# Shaping a minibinder against PhoP

The starting design is an 87-residue minibinder that lies against a helix and neighbouring loops of its target, the alkaline phosphatase synthesis transcriptional regulatory protein PhoP from Pirellulaceae. All structures and effects on binding described here are computed predictions, not measurements.

Target sequence: MPSSRRILIVEDDEAIRFATVLRLRQQGYQTFTASDGEAGLKAALTLRPDMILMDIRMPKLDGLAALRELKGNPETLHIPVVIVSASPGDQSNALDSGAEYFVRKPYSHELLTQVLASAFAAPTLGR

Starting binder sequence: SLKKRIKRKLKKLMKKAKKRPLTFDDLDEFFSDFNLNQIDRTLIYVEKHKKKYSLFYPLFKRAIKAWKKLFPEEGLEKGEAIKRLLQ

The two are predicted to dock like this:
Amino acid sequence: MPSSRRILIVEDDEAIRFATVLRLRQQGYQTFTASDGEAGLKAALTLRPDMILMDIRMPKLDGLAALRELKGNPETLHIPVVIVSASPGDQSNALDSGAEYFVRKPYSHELLTQVLASAFAAPTLGR
Amino acid sequence: SLKKRIKRKLKKLMKKAKKRPLTFDDLDEFFSDFNLNQIDRTLIYVEKHKKKYSLFYPLFKRAIKAWKKLFPEEGLEKGEAIKRLLQ
Repeated sequence: MPSSRRILIVEDDEAIRFATVLRLRQQGYQTFTASDGEAGLKAALTLRPDMILMDIRMPKLDGLAALRELKGNPETLHIPVVIVSASPGDQSNALDSGAEYFVRKPYSHELLTQVLASAFAAPTLGR
Repeated sequence: SLKKRIKRKLKKLMKKAKKRPLTFDDLDEFFSDFNLNQIDRTLIYVEKHKKKYSLFYPLFKRAIKAWKKLFPEEGLEKGEAIKRLLQ
């Protein structure tokens, strides 16, 4: 079933992470979480998710740095990454670094649903 | 009924809260078998009765704030999404 698609959510704010998990679970996704970029990298390798939804502003390793590591690693470069940020200034850096989508906060449930569906449909390009 | 189910689950959550501080993992488990409407109604109910649930209301207050960020209200700026272009 499409509901078995596995999404790793990388977000340092516990409440936002909680709300995002509930939203995605209602859409039938299996969800996993990490609280910072370093944990996200480890989880991506261990879990091999079908997609990563990642916030840019995080302590330790930020989301842009984590994205570049994901796209530079043969074991993870094929995983589509959706970058989420409150700052439109991060758009070019995220997309140029290989993010499948850049999503500006705040975003509706419907927008996120559309973005995830599109990102799952897109072929992997950064081999 | 849904209200009776909500009250029963909140009573169990209160027993847990008396033993140790609750976390968002506890809320995730609490809502694991609820749909969006049931989640909404639970959050509204707890907010209306925050004095009764004061032991864990601060956690729910954070949850309610985050939940509202993911439901745009009329007049709120909506997010935008930009897809990566093939180069």

Binder helix 2 gathers F24, L27 and F31 around target F18, while its D28 forms a salt bridge with target R25. From helix 3, L36 and I39 cover target L22, R23 and Q26. Helix 4 pairs R62 with target E14 and lays W67 across target A19, L22 and R23. Near the end of this helix, binder L70, F71 and P72 meet target Y107, R23 and S108, respectively. The binder's tail then runs alongside target residues 100 to 106, making backbone hydrogen bonds.

## Helix 4 and the face around target R23

Step 1 makes the binder substitution W67E, which is expected to reduce affinity. Glutamate forms a salt bridge with target R23, as binder E74 now also does, but it gives up the tryptophan's contacts with target A19 and L22, and the binder shifts. The new charge pairs probably cannot repay the loss of nonpolar cover.

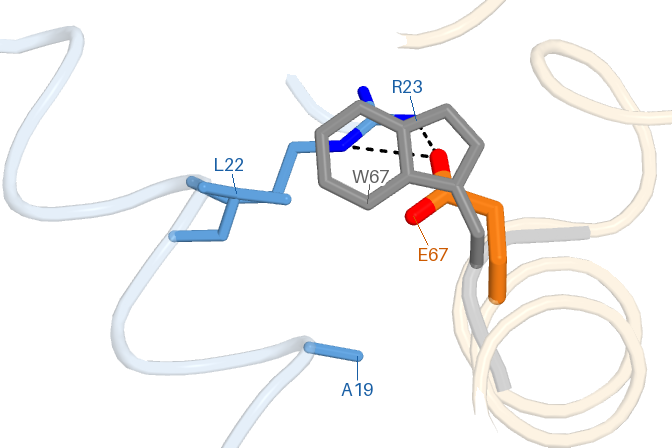
W67E, with the old side chain in gray, the new one in orange and target A19, L22 and R23 in blue. Only one of the repeated predictions is pictured each time, with dashes for its possible hydrogen bonds; the discussion ignores those that don't recur across predictions.

Step 2 combines W67Y with E74D, and the pair is expected to enhance affinity. Tyrosine keeps an aromatic ring over target A19, L22 and R23. Binder E74 had no steady partner, whereas the shorter D74 rests against target R23 in a salt bridge. The pose adjusts, bringing binder L70 to target K105, binder F71 to target T20 and binder E73 to the backbone of target H109. This step cannot divide the credit, and both substitutions are carried forward.

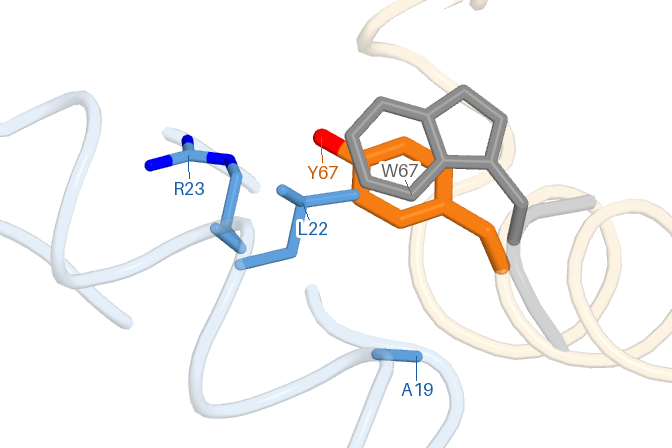
W67Y beside target A19, L22 and R23.

K69Q, in step 3, is expected to enhance affinity over the best design so far. Lysine and glutamine both merely graze target P106, so local contacts do not explain the gain. The effect may be indirect, since L85 in the binder's tail now settles against target R23, Q27 and H109. Q69 is kept.

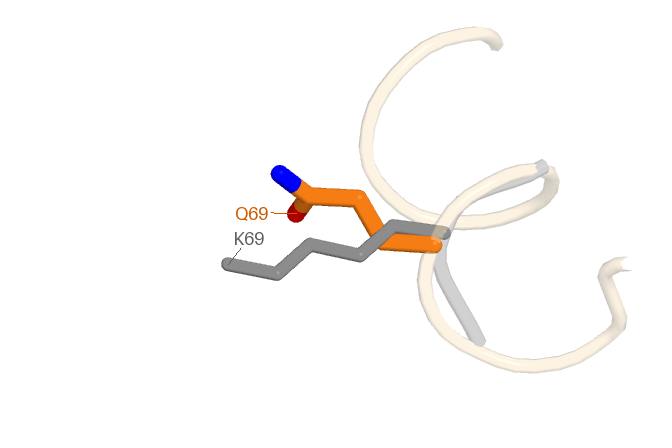
K69Q, with no target residue near enough to be drawn.

## The tail and the loop after helix 4

Step 4 introduces L85I and is expected to reduce affinity sharply. Isoleucine holds none of the leucine's contacts with target R23, Q27 and H109, and the binder moves, losing the hydrogen bond from its E73. Because the two side chains are isomers, the likely cause is shape: isoleucine branches closer to the backbone. L85 stays.

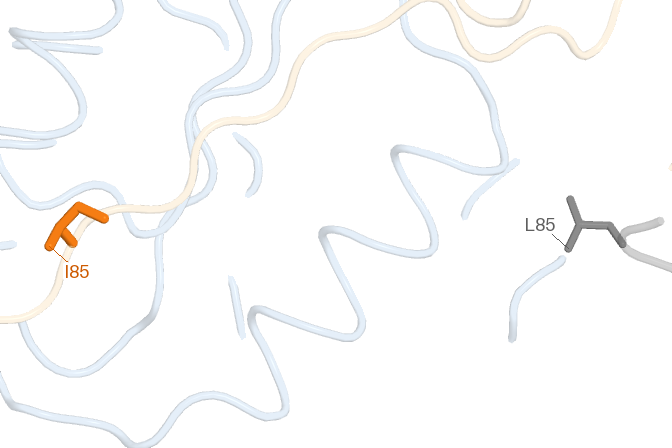
L85I, with the old binder laid onto the new pose and no target residue close enough to draw.

With F71M in step 5, a large reduction in affinity is expected. Phenylalanine spans target T20, R23 and Y107, linking the target's helix to its loop, while methionine retains only R23. As the pose shifts, binder L70 also leaves target I16 and K105. A flexible chain seems a poor replacement for the broad ring, and F71 is retained.

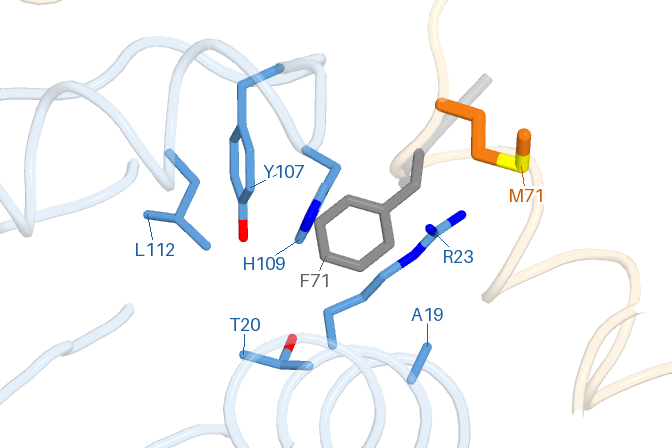
F71M among target A19, T20, R23, Y107, H109 and L112.

## The patches around target F18 and Y107

Step 6 pairs F24M with L27R, a combination expected to reduce affinity greatly. Binder F24 had covered target E14, A15 and F18, with binder L27 also against F18. The variant cannot be placed reliably, so its contacts are unknown. Removing a ring while adding a charge plausibly spoils this nonpolar cluster, though neither substitution can be blamed alone. Both are dropped.

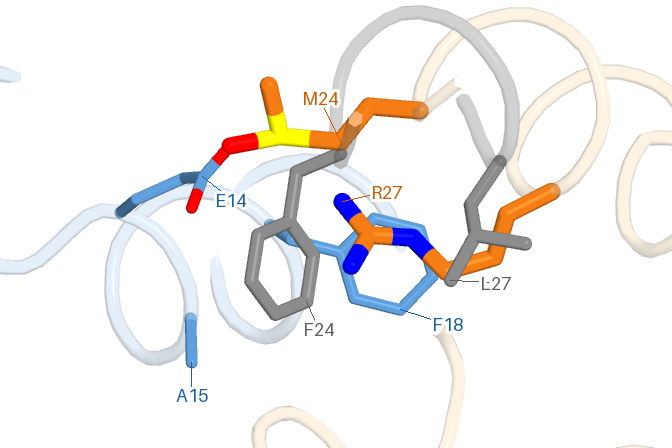
F24M and L27R near target E14, A15 and F18.

In step 7, I39L and L70M together are expected to reduce affinity. Binder L39 still touches target L22, and binder M70 keeps target I16, K105 and Y107, including the backbone hydrogen bond to Y107. These preserved contacts offer no explanation for the decline, and neither substitution is adopted.

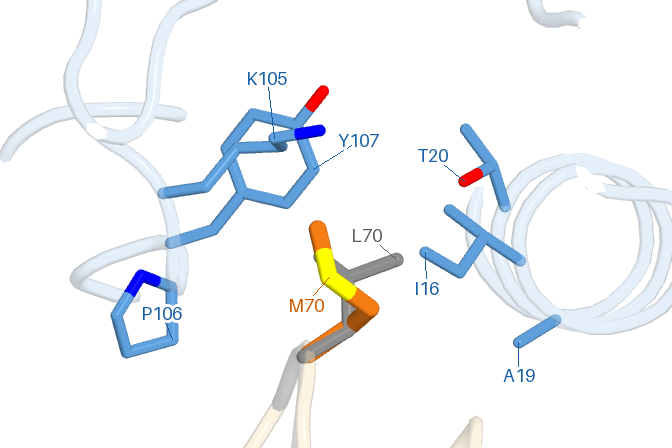
L70M surrounded by target I16, A19, T20, K105, P106 and Y107.

Step 8 makes F24V and S32T, which are expected to reduce affinity severely. No dependable pose emerges. Binder S32 only brushed target R25, whereas binder F24 lay across target E14, A15 and F18. Valine's short reach is therefore the likelier cause, although the pairing leaves this unproven. The best design so far is unchanged.

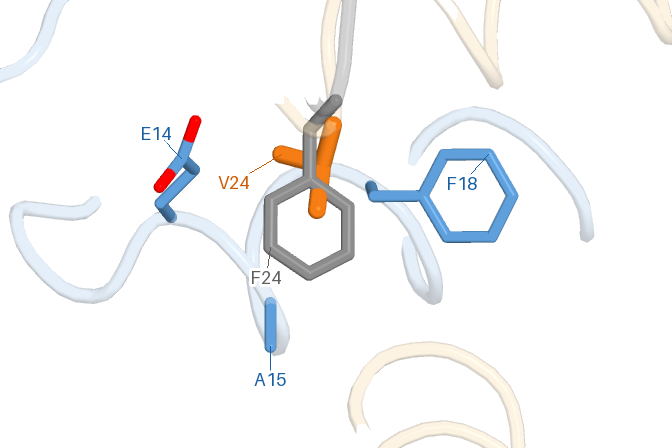
F24V facing target E14, A15 and F18.

F71A, the substitution in step 9, is expected to reduce affinity by a wide margin. Alanine loses target T20 and Y107 and scarcely reaches target R23. The binder shifts, and its L70 again parts from target I16 and K105. Together with F71M, this suggests that the phenylalanine both fills its own site and positions its neighbour. It remains in place.

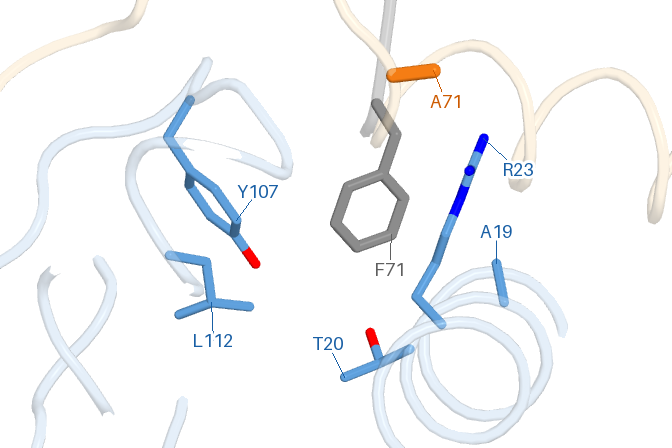
F71A with target A19, T20, R23, Y107 and L112.

## Along the target helix, from Q26 to E14

Step 10 introduces L36S, and a steep reduction in affinity is expected. Serine still touches target Q26, but the backbone hydrogen bonds to that residue from binder positions 34 and 36 disappear. Binder L85 also loses target R23 and Q27. Leucine may hold the start of helix 3 in the geometry these bonds need, illustrating how a side chain can matter through the backbone. L36 is retained.

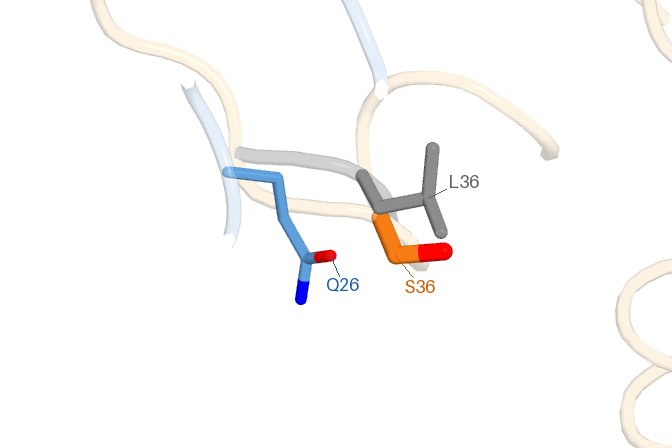
L36S next to target Q26.

Step 11 restores the original residue with Y67W and is expected to reduce affinity. Either ring reaches target A19, L22 and R23, but with tryptophan the pose changes. Binder L36 loses its hydrogen bond to target Q26 and binder L70 leaves target K105, although binder E80 regains target R104. This single reversal shows that the prediction prefers tyrosine in the present background, perhaps because the smaller ring lets neighbouring contacts settle. Y67 stays.

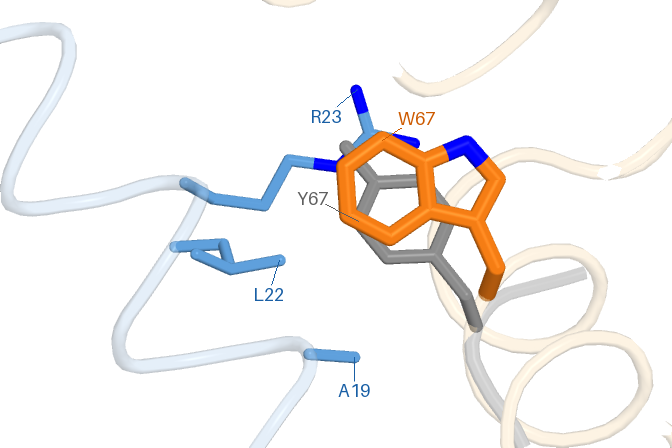
Y67W against target A19, L22 and R23.

F24R and I82L, combined in step 12, are expected to reduce affinity drastically. The variant has no trustworthy placement and is set aside. Binder I82 had only skimmed target H109, so suspicion falls on exchanging the ring beside target F18 for a charged chain. Methionine, valine and arginine at binder position 24 all accompany an uncertain pose, though always alongside a second substitution.

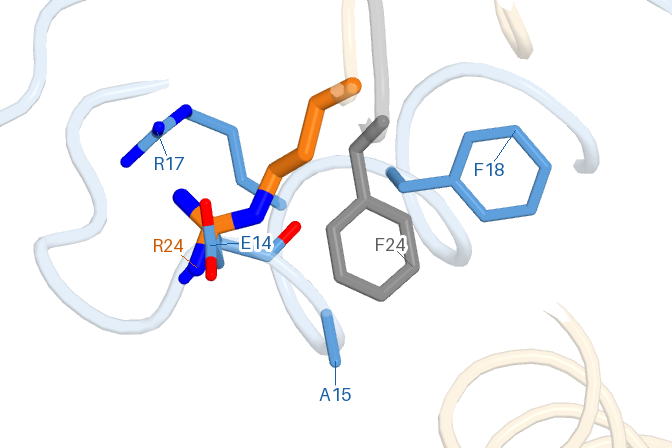
F24R, with the variant laid onto the earlier design's pose beside target E14, A15, R17 and F18.

## Around the target loop from K105 to S108

Step 13, I82E, is expected to leave affinity about the same. A glancing contact with target H109 gives way to no steady contact at all. Tolerance of so different a side chain suggests that this position now contributes little to the interface. The best design so far keeps I82.

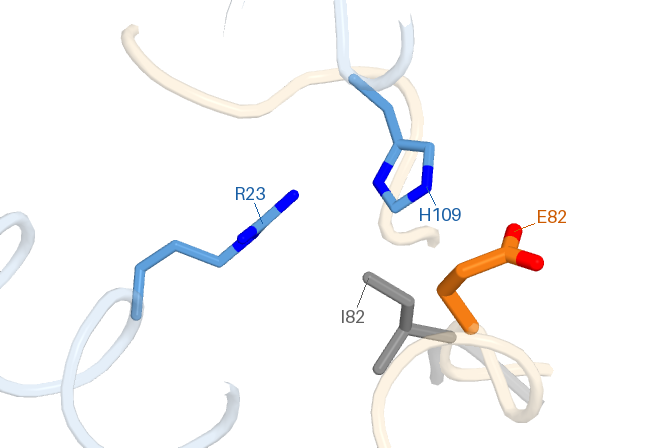
I82E in the vicinity of target R23 and H109.

Step 14 joins S32D to L70T and is expected to reduce affinity strongly. Aspartate turns a faint contact with target R25 into a salt bridge. Threonine keeps the contact and backbone hydrogen bond with target Y107 but loses target I16 and K105, and binder L85 comes away from its partners. Whatever the salt bridge offers is apparently outweighed, and the pair is discarded.

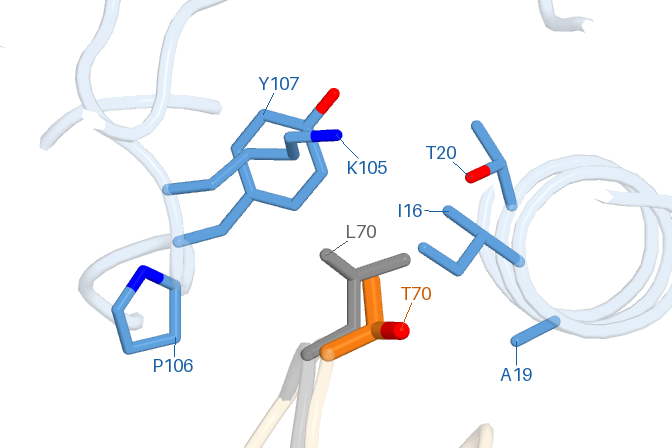
L70T in the double variant, with target I16, A19, T20, K105, P106 and Y107.

In step 15, L70T alone is expected to reduce affinity strongly as well. Threonine makes only marginal contact with target I16, Y107 and their neighbours, and here the backbone hydrogen bond is also lost. The substitution thus suffices for a large predicted loss without S32D. A short, polar, β-branched residue probably cannot fill the space occupied by leucine, which is retained.

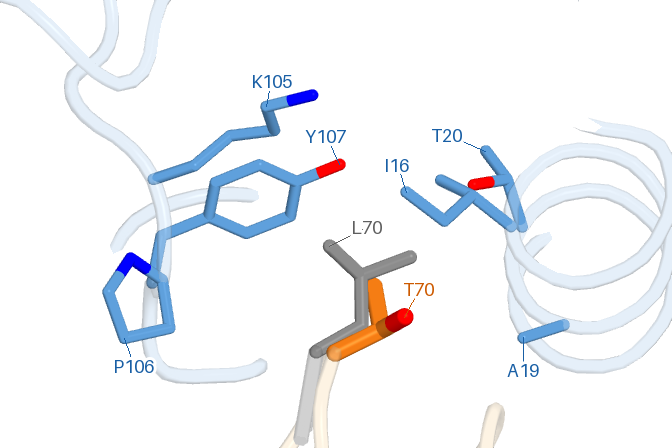
L70T on its own, amid target I16, A19, T20, K105, P106 and Y107.

## Helices 3 and 4 and the adjoining loop

Step 16 brings together L43V and A63G, which are expected to enhance affinity. Binder position 43 has no steady target contact before or after. At binder position 63, alanine rested on target F18, while glycine only lightly meets F18 and A19. Meanwhile, binder F31 regains target L22. Trimming side chains may let the helices seat more closely, but the contribution of each is unresolved. Both are carried forward.

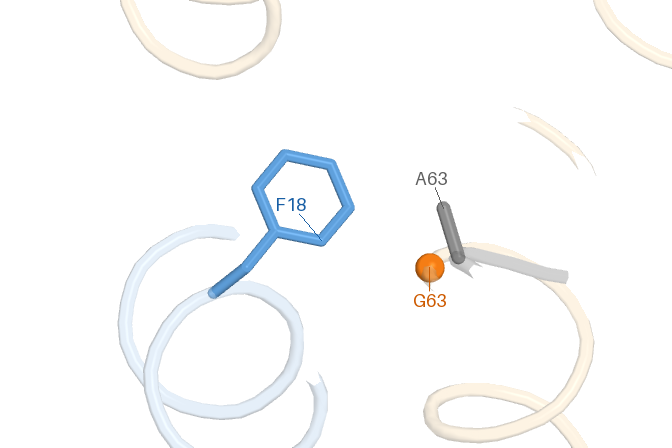
A63G opposite target F18.

P72F, in step 17, is expected to reduce affinity substantially. Proline sat against target P106, whereas phenylalanine hardly reaches target S108. The binder shifts, its L70 loses target K105 and the hydrogen bond to target Y107, and its F71 leaves target T20. Proline's constrained backbone likely organizes this turn, and P72 is kept.

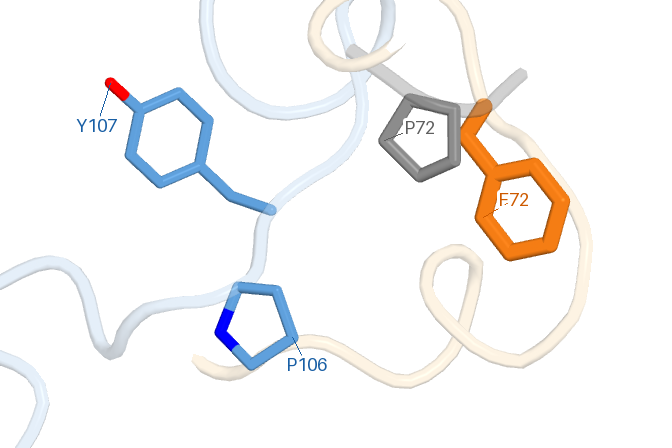
P72F alongside target P106 and Y107.

Step 18 combines Y67W and F71Y, with a large expected reduction in affinity. In a shifted pose, binder W67 gains a backbone hydrogen bond to target R23 but loses target A19. Binder Y71 trades target T20 and Y107 for H109, and binder L70 and P72 lose contacts with the target loop. Y67W alone was milder in step 11, hinting that the added hydroxyl at position 71 is also unfavorable, although the backgrounds differ. Neither substitution is kept.

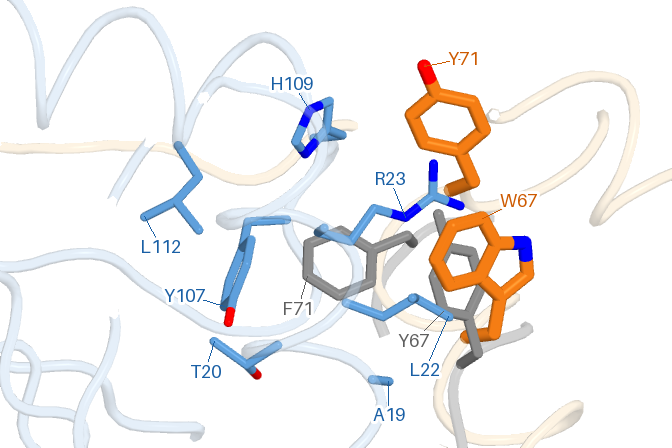
Y67W and F71Y with target A19, T20, L22, R23, Y107, H109 and L112.

## The whole interface

The best design overall comes from step 16 and carries L43V, A63G, W67Y, K69Q and E74D. Together these are expected to enhance affinity greatly over the start, and the interface is predicted with confidence.

Final binder sequence: SLKKRIKRKLKKLMKKAKKRPLTFDDLDEFFSDFNLNQIDRTVIYVEKHKKKYSLFYPLFKRGIKAYKQLFPEDGLEKGEAIKRLLQ

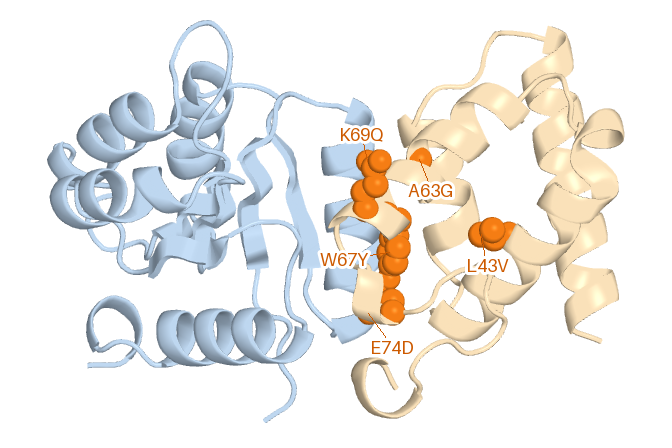
The final complex, with the target in pale blue, the binder in pale orange and side chains that differ from the start as orange spheres.

The predictions favor a binder that covers the nonpolar face of the target helix while holding the adjacent loop. Binder F24, L27 and F31 supply aromatic and aliphatic cover for target F18, and tyrosine is the preferred residue tried at binder position 67, over target A19, L22 and R23. Toward the target loop, the binder does best with leucine at 70, phenylalanine at 71, proline at 72 and leucine at 85. Binder L36 appears to support the backbone hydrogen bonds to target Q26. Around these contacts, binder D28, R62 and D74 complement the charges of target R25, E14 and R23.

The predictions argue against trading nonpolar cover for a salt bridge, shortening L36 or L70 to a polar residue, and replacing F71, P72 or, probably, F24. Even a substitution as conservative as L85I is disfavored, so side chains should be matched to this target by shape as well as by hydrophobicity.